Reshaping a nanobody against a Bacillales NUDIX hydrolase

The starting design is a nanobody that sits against the C-terminal end and nearby strands of its target, a NUDIX hydrolase from Bacillales. All structures and binding effects here are model predictions, so experiments might show something different.

Target: MEYVKELRRKVGHQPLILPGAVVAIVNSDNRVLLQHRTDGGWGLPGGLMELGESLEDTARREVKEETNLQVGQLTLLQVFSGPEFYFKIPNGDELYSVTALYWTKDFYGDILVNEHESLDVRFFEMNNLPETLKEEYRTYLAPLLESL

Starting nanobody: QVQLVESGGGLVQAGGSLRLACIASGRNAGNYNMAWFRQAPGKEREFVAAITVIFDPTYYGESVKGRFTISRDNAKNTVYLQMNRLKPEDTAVYFCAARRPGFKSLAPPENYDFWGQGTQVTVSS

Structure prediction before any mutation:
Amino acid sequence: MEYVKELRRKVGHQPLILPGAVVAIVNSDNRVLLQHRTDGGWGLPGGLMELGESLEDTARREVKEETNLQVGQLTLLQVFSGPEFYFKIPNGDELYSVTALYWTKDFYGDILVNEHESLDVRFFEMNNLPETLKEEYRTYLAPLLESL
Amino acid sequence: QVQLVESGGGLVQAGGSLRLACIASGRNAGNYNMAWFRQAPGKEREFVAAITVIFDPTYYGESVKGRFTISRDNAKNTVYLQMNRLKPEDTAVYFCAARRPGFKSLAPPENYDFWGQGTQVTVSS
């Protein structure tokens, strides 16, 4: 978070293009891991890149920080960008996100809720996602569901 | 690149069963959606069944639903097609196909990047 914070000190609230990663962690019961963020609804673990990171590094760091889990092999599923990924956060900062969605079944450790980041972390069935799932995460989750 | 090799085809009488296998090899072979297609002489390739890699749900073409079962053994990178109550209309070359997971439809053959050479299934009356 140091990079974005320092950048905001220099440029203020103007729109930025910010890259990040989210991870769909899928368990042996075919449930996806979501977190209930302290500042909003449910979503995938993930966050913005720091200087010197690959997108995979960002994904691993954010999963560890937010859930205490470690992930093994990550597979890139899709990159999301464009006007629908514009956000204005409560402090007035504006951004267009460029988000890499990874998925994995290869994870280790026990979930430990980081109370600075999350109210809860749980696995959900794809057909029973929480009603307070934020809309951008509905968009990120859609490619995991495939049809004829 | 992923290489796909089918086996298990042959001649069987109507009402009988066959089990096809498709062994996938290559870099990240376990990270692909897998499907079976078939092609009878003079016809276009027809979607038969698919199994997806992220959640492992299965999908079937209408003409085989209830008779065919697709399954996956991740340890062997192998996908199976169990074909029961076979009919003469099931006679075709059966192809294994693979594609990356994503938003695209599973049924169109043009959405698959890797193909096996095919195995002949012949159902006699």
């Amino acid at each position: 978070m140091e990079y974005v914070k320092e950048l905001r000190r220099k440029v203020g609230h103007q729109p930025l293009i910010l890259p990040g990663a989210v991870v769909a962690i899928v368990n042996s019961d075919n449930r996806v891991l979501l977190q209930h963020r302290t500042d909003g609804g449910w979503g995938l673990p993930g966050g913005l890149m720091e200087l010197g990171e690959s997108l995979e590094d960002t994904a691993r760091r954010e999963v560890k920080e937010e859930t205490n889990l470690q992930v093994g092999q990550l597979t890139l599923l899709q990159v999301f960008s464009g006007p629908e990924f514009y956000f204005k956060i409560p402090n007035g900062d504006e951004l267009y996100s460029v988000t890499a969605l990874y998925w994995t079944k290869d994870f280790y450790g026990d979930i430990l809720v980081n109370e600075h980041e999350s109210l809860d972390v749980r696995f959900f069935e794809m057909n029973n996602l929480p009603e307070t799932l934020k809309e951008e995460y509905r968009t990120y989750l859609a490619p995991l569901l495939e049809s004829l | 690149q992923v290489q796909l090799v089918e086996s298990g085809g042959g001649l069987v009488q109507a009402g009988g069963s066959l089990r096809l296998a498709c062994i996938a090899s290559g870099r990240n072979a376990g990270n692909y959606n897998m499907a079976w297609f078939r092609q009878a002489p003079g016809k276009e390739r027809e979607f038969v069944a698919a199994i997806t890699v992220i959640f492992d749900p299965t999908y079937y073409g209408e003409s085989v639903k209830g008779r065919f079962t697709i399954s996956r053994d991740n340890a062997k990178n192998t996908v199976y097609l169990q074909m029961n109550r076979l009919k003469p209309e099931d006679t075709a070359v059966y192809f294994c196909a693979a594609r990356r997971p994503g938003f695209k439809s599973l049924a169109p053959p043009e959405n698959y990047d890797f193909w096996g050479q095919g195995t002949q299934v012949t159902v006699s009356s």

Numbering runs sequentially along each chain, and changes always refer to the binder. Its CDR2 lays V53, I54 and F55 on a largely hydrophobic target patch that includes W103, M126 and L144. CDR3 follows the target's tail, E146 to L148, and CDR1 adds hydrogen bonds.

Would T52H/L106Y bind less well than its parent, the best design so far? Yes, far less well, the prediction says. Binder T52 rests against target E146, and binder L106 lies along the tail. Two rings may crowd this area, but the variant cannot be placed reliably, so its contacts are unknown.

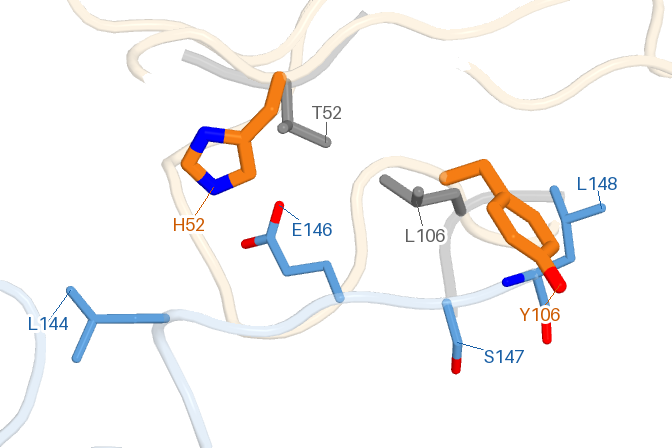
T52H/L106Y is overlaid on the parent's pose, with old side chains gray, new ones orange, and target L144 and E146 to L148 blue. Dashes in these pictures mark polar contacts in a single prediction; the description keeps to bonds found in a majority of the models.

Compare V53T/G102R with the parent: which should bind more tightly? The parent, by far. Binder V53 touches target W103, and the backbone of binder G102 hydrogen-bonds to target E146. No dependable pose emerges; threonine may weaken a greasy contact, or arginine may lack room.

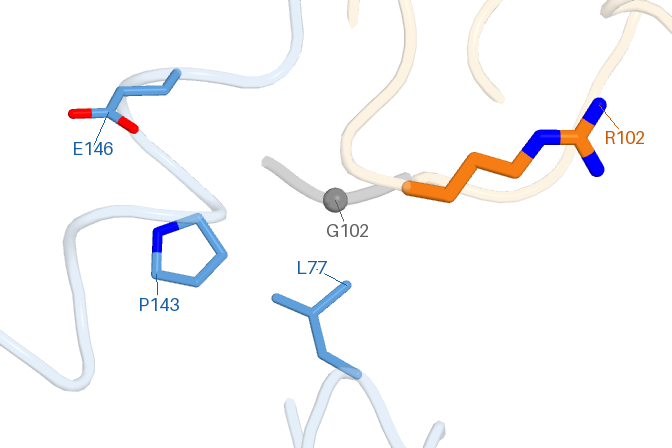
G102R is shown with target L77, P143 and E146.

What's the predicted verdict on N31Q/P101V? Unfavorable: much weaker binding. Binder N31 hydrogen-bonds to target T75, and binder P101 leans on target L77. The new contacts are uncertain, but glutamine could overshoot its partner, and valine gives up proline's backbone rigidity.

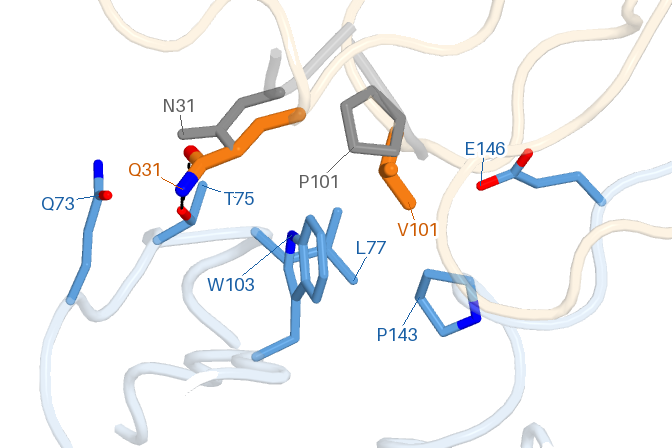
N31Q/P101V appears with target Q73, T75, L77 and W103.

Would L106H/A107F bind less well than the parent? Yes, a large loss is predicted, with no settled pose. Binder L106 hugs the tail and pairs backbones with target S147, while binder A107 only grazes target L148. Both ring replacements for leucine have fared badly, though neither came alone.

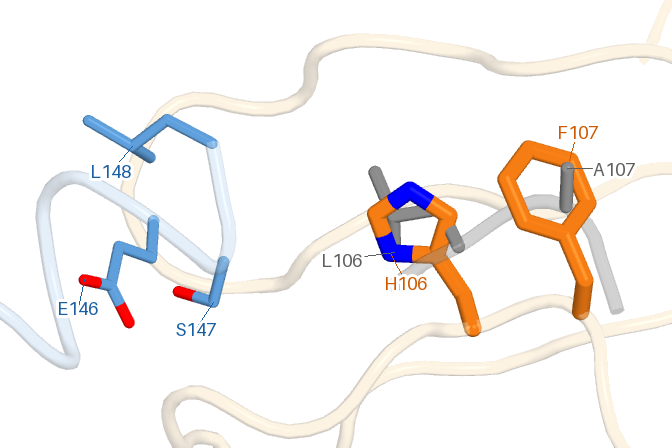
L106H/A107F is drawn beside target E146, S147 and L148.

Which is expected to bind more tightly, F103M/A107Y or the parent? The parent, by a wide margin. Binder F103 covers target A142 and P143. Flexible methionine may fit there poorly, or position 107 may not accommodate a ring; without a trustworthy pose, both remain guesses.

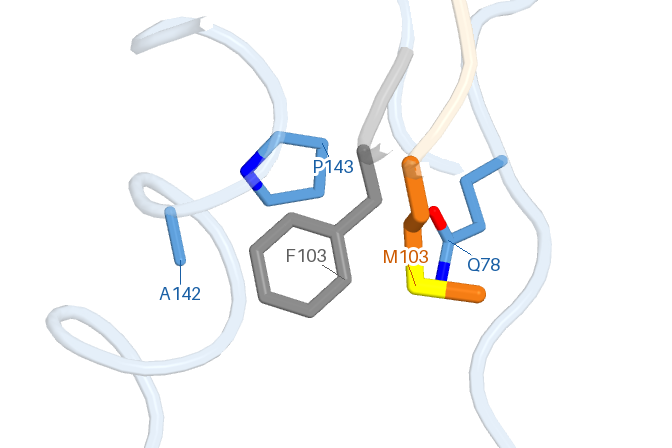
F103M is laid onto the parent's pose near target Q78, A142 and P143.

What's the verdict on N31M/F55N? Much weaker predicted binding, and uncertain placement. Methionine cannot reproduce the amide's hydrogen bond to target T75. Binder F55 nestles among target V26, N30, M126 and L144, mostly nonpolar surroundings that probably suit asparagine poorly.

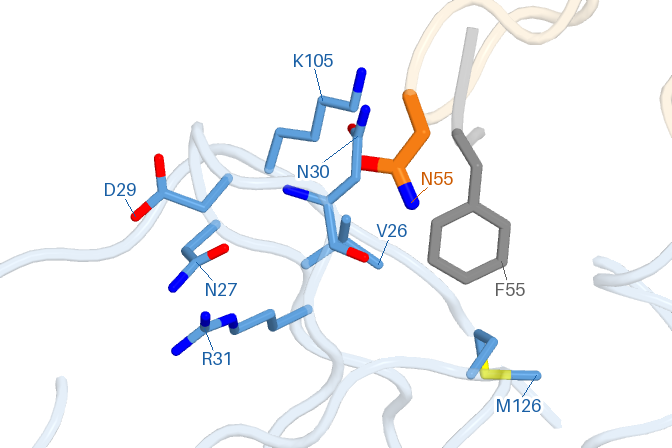
F55N is overlaid on the parent's pose near target V26, N30 and M126.

Would G102T/F103I bind less well than the parent? Yes, far less well in the model, which finds no convincing pose. Adjacent beta-branched residues could bend CDR3 away from its hydrogen bond to target E146 and its contact with target P143.

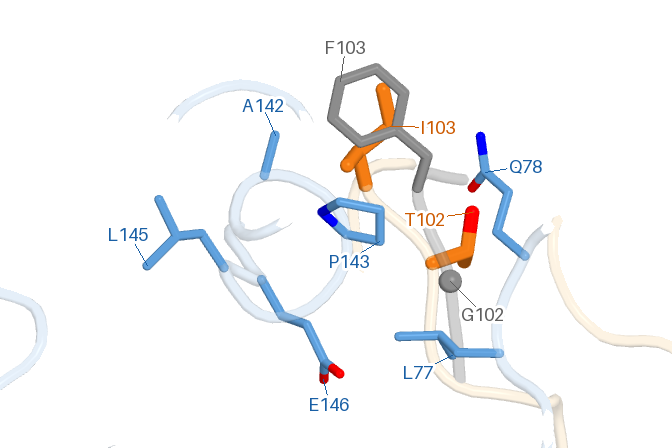
G102T/F103I appears with target L77, A142, P143 and E146.

Set G102S/S105T beside the parent: which binds more tightly? The parent is predicted to, by a lot. Binder G102 bonds to target E146, and binder S105 to the backbone of target L148. Even these small additions leave the pose unresolved, suggesting that the loop's shape is sensitive.

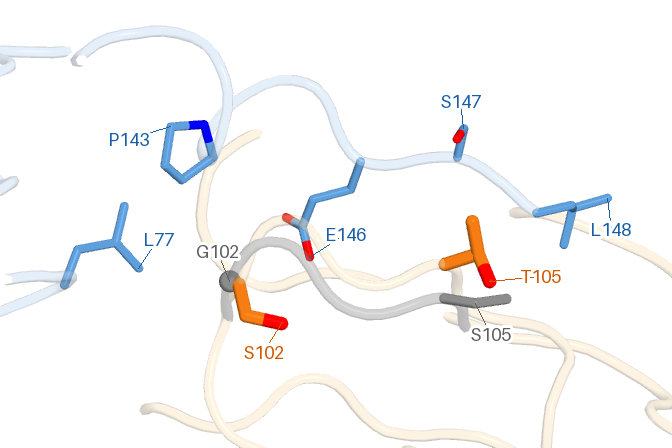
G102S/S105T is shown with target P143 and E146 to L148.

How does the prediction judge V53I/F55R? Unfavorably: binding is far weaker. Isoleucine adds bulk where valine meets target W103, and arginine brings charge where phenylalanine meets target M126 and L144. Either could hurt, and no reliable structure separates them.

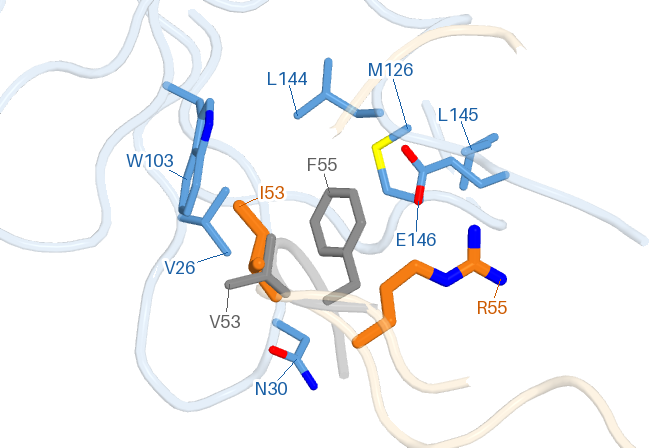
V53I/F55R is laid onto the parent's pose near target V26, W103, M126 and L144.

Would F55L/A107I bind less well than the parent? Yes, computed binding falls steeply, and the pose is doubtful. Leucine keeps position 55 hydrophobic, so polarity is no explanation. Its shape may fit badly, or isoleucine may crowd target L148.

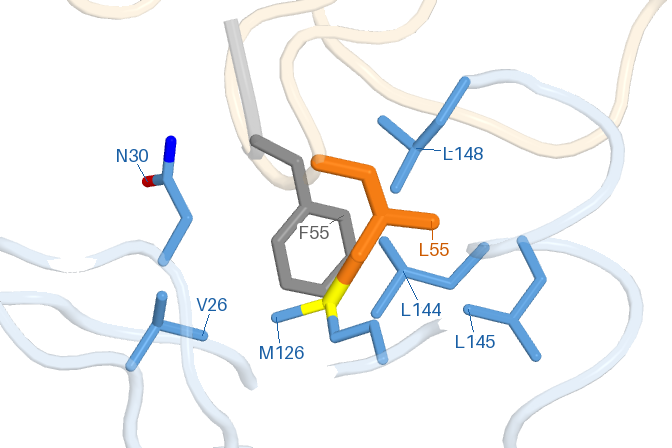
F55L is drawn among target V26, N30, M126 and L144.

Compare D56E/P57K with the parent: which binds more tightly? The variant is predicted to, and it becomes the parent. Binder E56 keeps the salt bridge that D56 makes with target K105, position 57 has no lasting target contact before or after, and binder I54 loses touch with target L77. These contacts do not explain the gain; glutamate's reach or a loop freed from proline might.

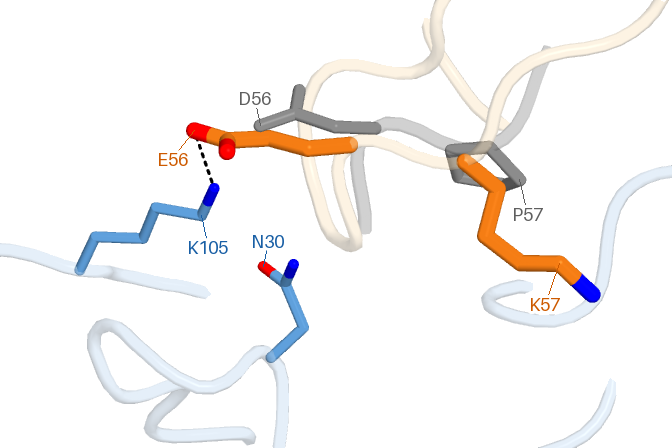
D56E/P57K appears with target N30 and K105.

What's the verdict on N33F/I54K? Far weaker predicted binding than the new parent's, with no clear pose. Phenylalanine cannot supply binder N33's hydrogen bond to target E146. Lysine puts a charge where binder I54 meets target W103 and L144, which is probably costly.

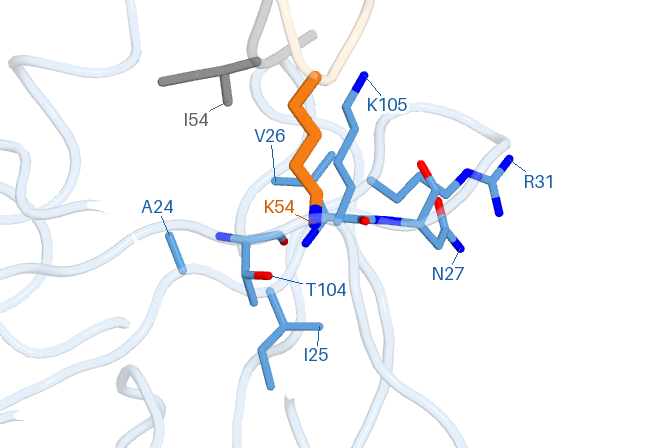
I54K is overlaid on the parent's pose near target V26, R31 and K105.

Would N33K/E56D bind less well than the parent? Yes, a large drop is predicted. Lysine might seem a natural partner for target E146, yet the variant finds no secure placement. Aspartate already bridges to target K105 in the starting design, so suspicion leans toward the long lysine, though neither change is isolated.

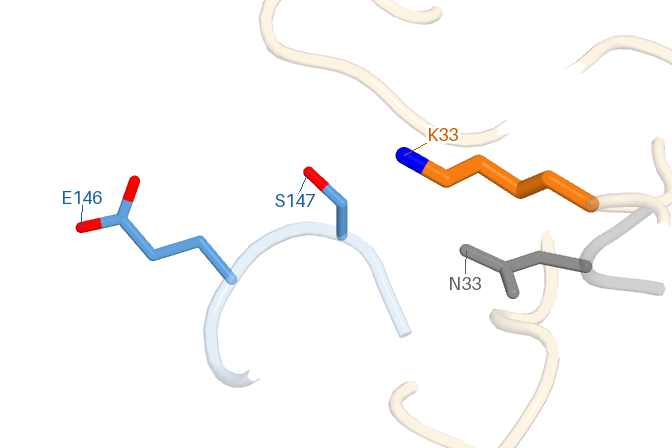
N33K is shown beside target E146 and S147.

Between E56L/G102V and the parent, which should bind more tightly? The parent, by far. Leucine cannot form the salt bridge to target K105, and valine may distort the backbone that bonds to target E146. The variant's own contacts remain undetermined.

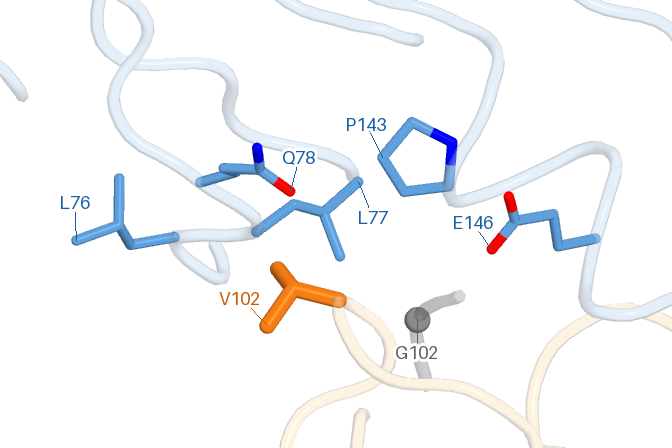
G102V appears with target L77, Q78, P143 and E146.

What's the computed verdict on T52R/V53D? Unfavorable: much weaker binding, without a credible pose. Arginine may be too large for threonine's place against target E146, despite the complementary charge. Aspartate seems a poor substitute for valine against target W103.

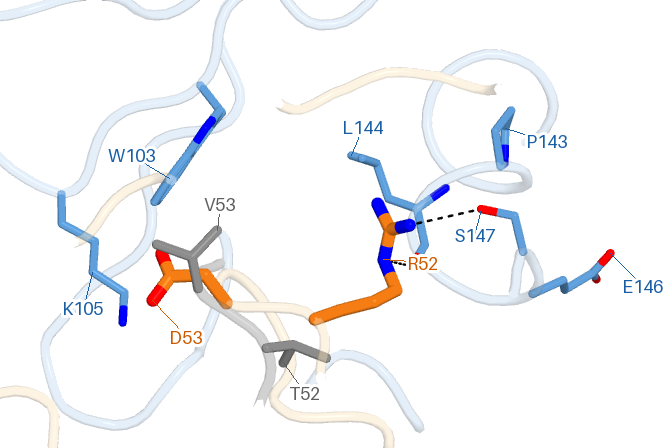
T52R/V53D is drawn with target W103, K105 and E146.

Would F55I/F103G bind less well than the parent? No, it is predicted to bind better, and both changes are kept. Binder I55 retains target M126 and L144 and gains L145, giving up V26 and N30, including the backbone hydrogen bond to N30. Binder G103 loses the contacts that phenylalanine makes in this parent with target Q78 and P143. Meanwhile binder I54 regains target L77, binder E56 meets target N30, and binder A107 settles against target L148. Smaller side chains may let the nanobody reseat, but neither change can take the credit alone.

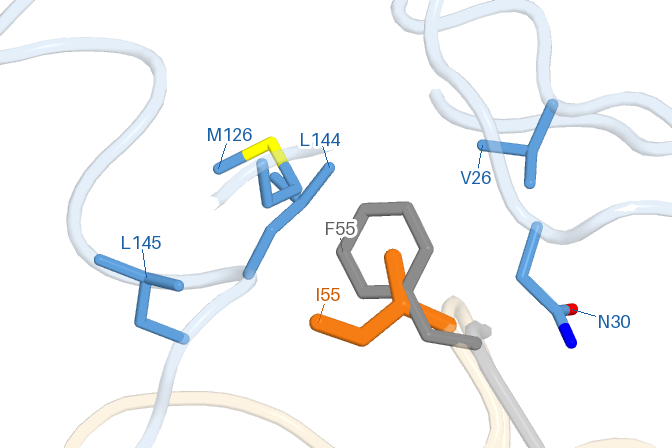
F55I is shown among target V26, N30, M126, L144 and L145.

The best design overall carries F55I/D56E/P57K/F103G. It is predicted to bind far better than the start, with moderate confidence in its modelled interface.

Final nanobody: QVQLVESGGGLVQAGGSLRLACIASGRNAGNYNMAWFRQAPGKEREFVAAITVIIEKTYYGESVKGRFTISRDNAKNTVYLQMNRLKPEDTAVYFCAARRPGGKSLAPPENYDFWGQGTQVTVSS

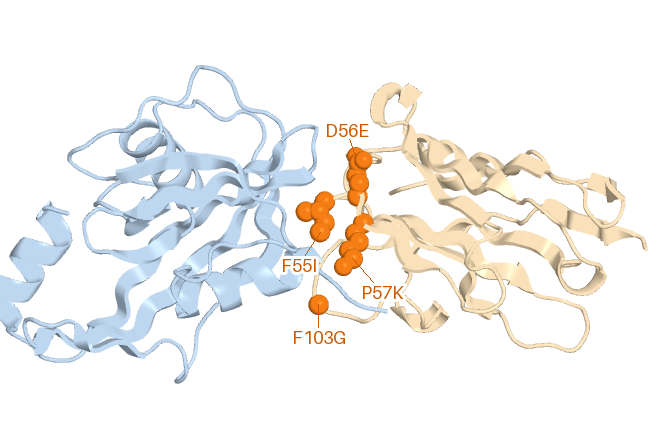
The final complex shows the target in pale blue and the binder in pale orange, with the changed side chains as orange spheres.

So what does this target want? The predictions favor a hydrophobic CDR2 tip, with binder V53 on target W103, binder I54 on target L77, W103 and L144, and binder I55 on target M126, L144 and L145. Beside it they favor an acid at binder position 56, facing target K105. Target E146 is held by compact binder residues: N33 and the backbone of G102 provide hydrogen bonds, and T52 provides packing. Along the tail, binder Y59 and L106 bond to the target's backbone and join binder F47 and A107 around target L148.

The predictions disfavor variants that put polar or charged side chains on the hydrophobic tip, replace binder G102, or enlarge binder positions 33, 52, 106 or 107. An aromatic ring at binder position 103 appears dispensable, at least alongside I55. Because every trial pairs two changes, each of these single-position lessons is an inference.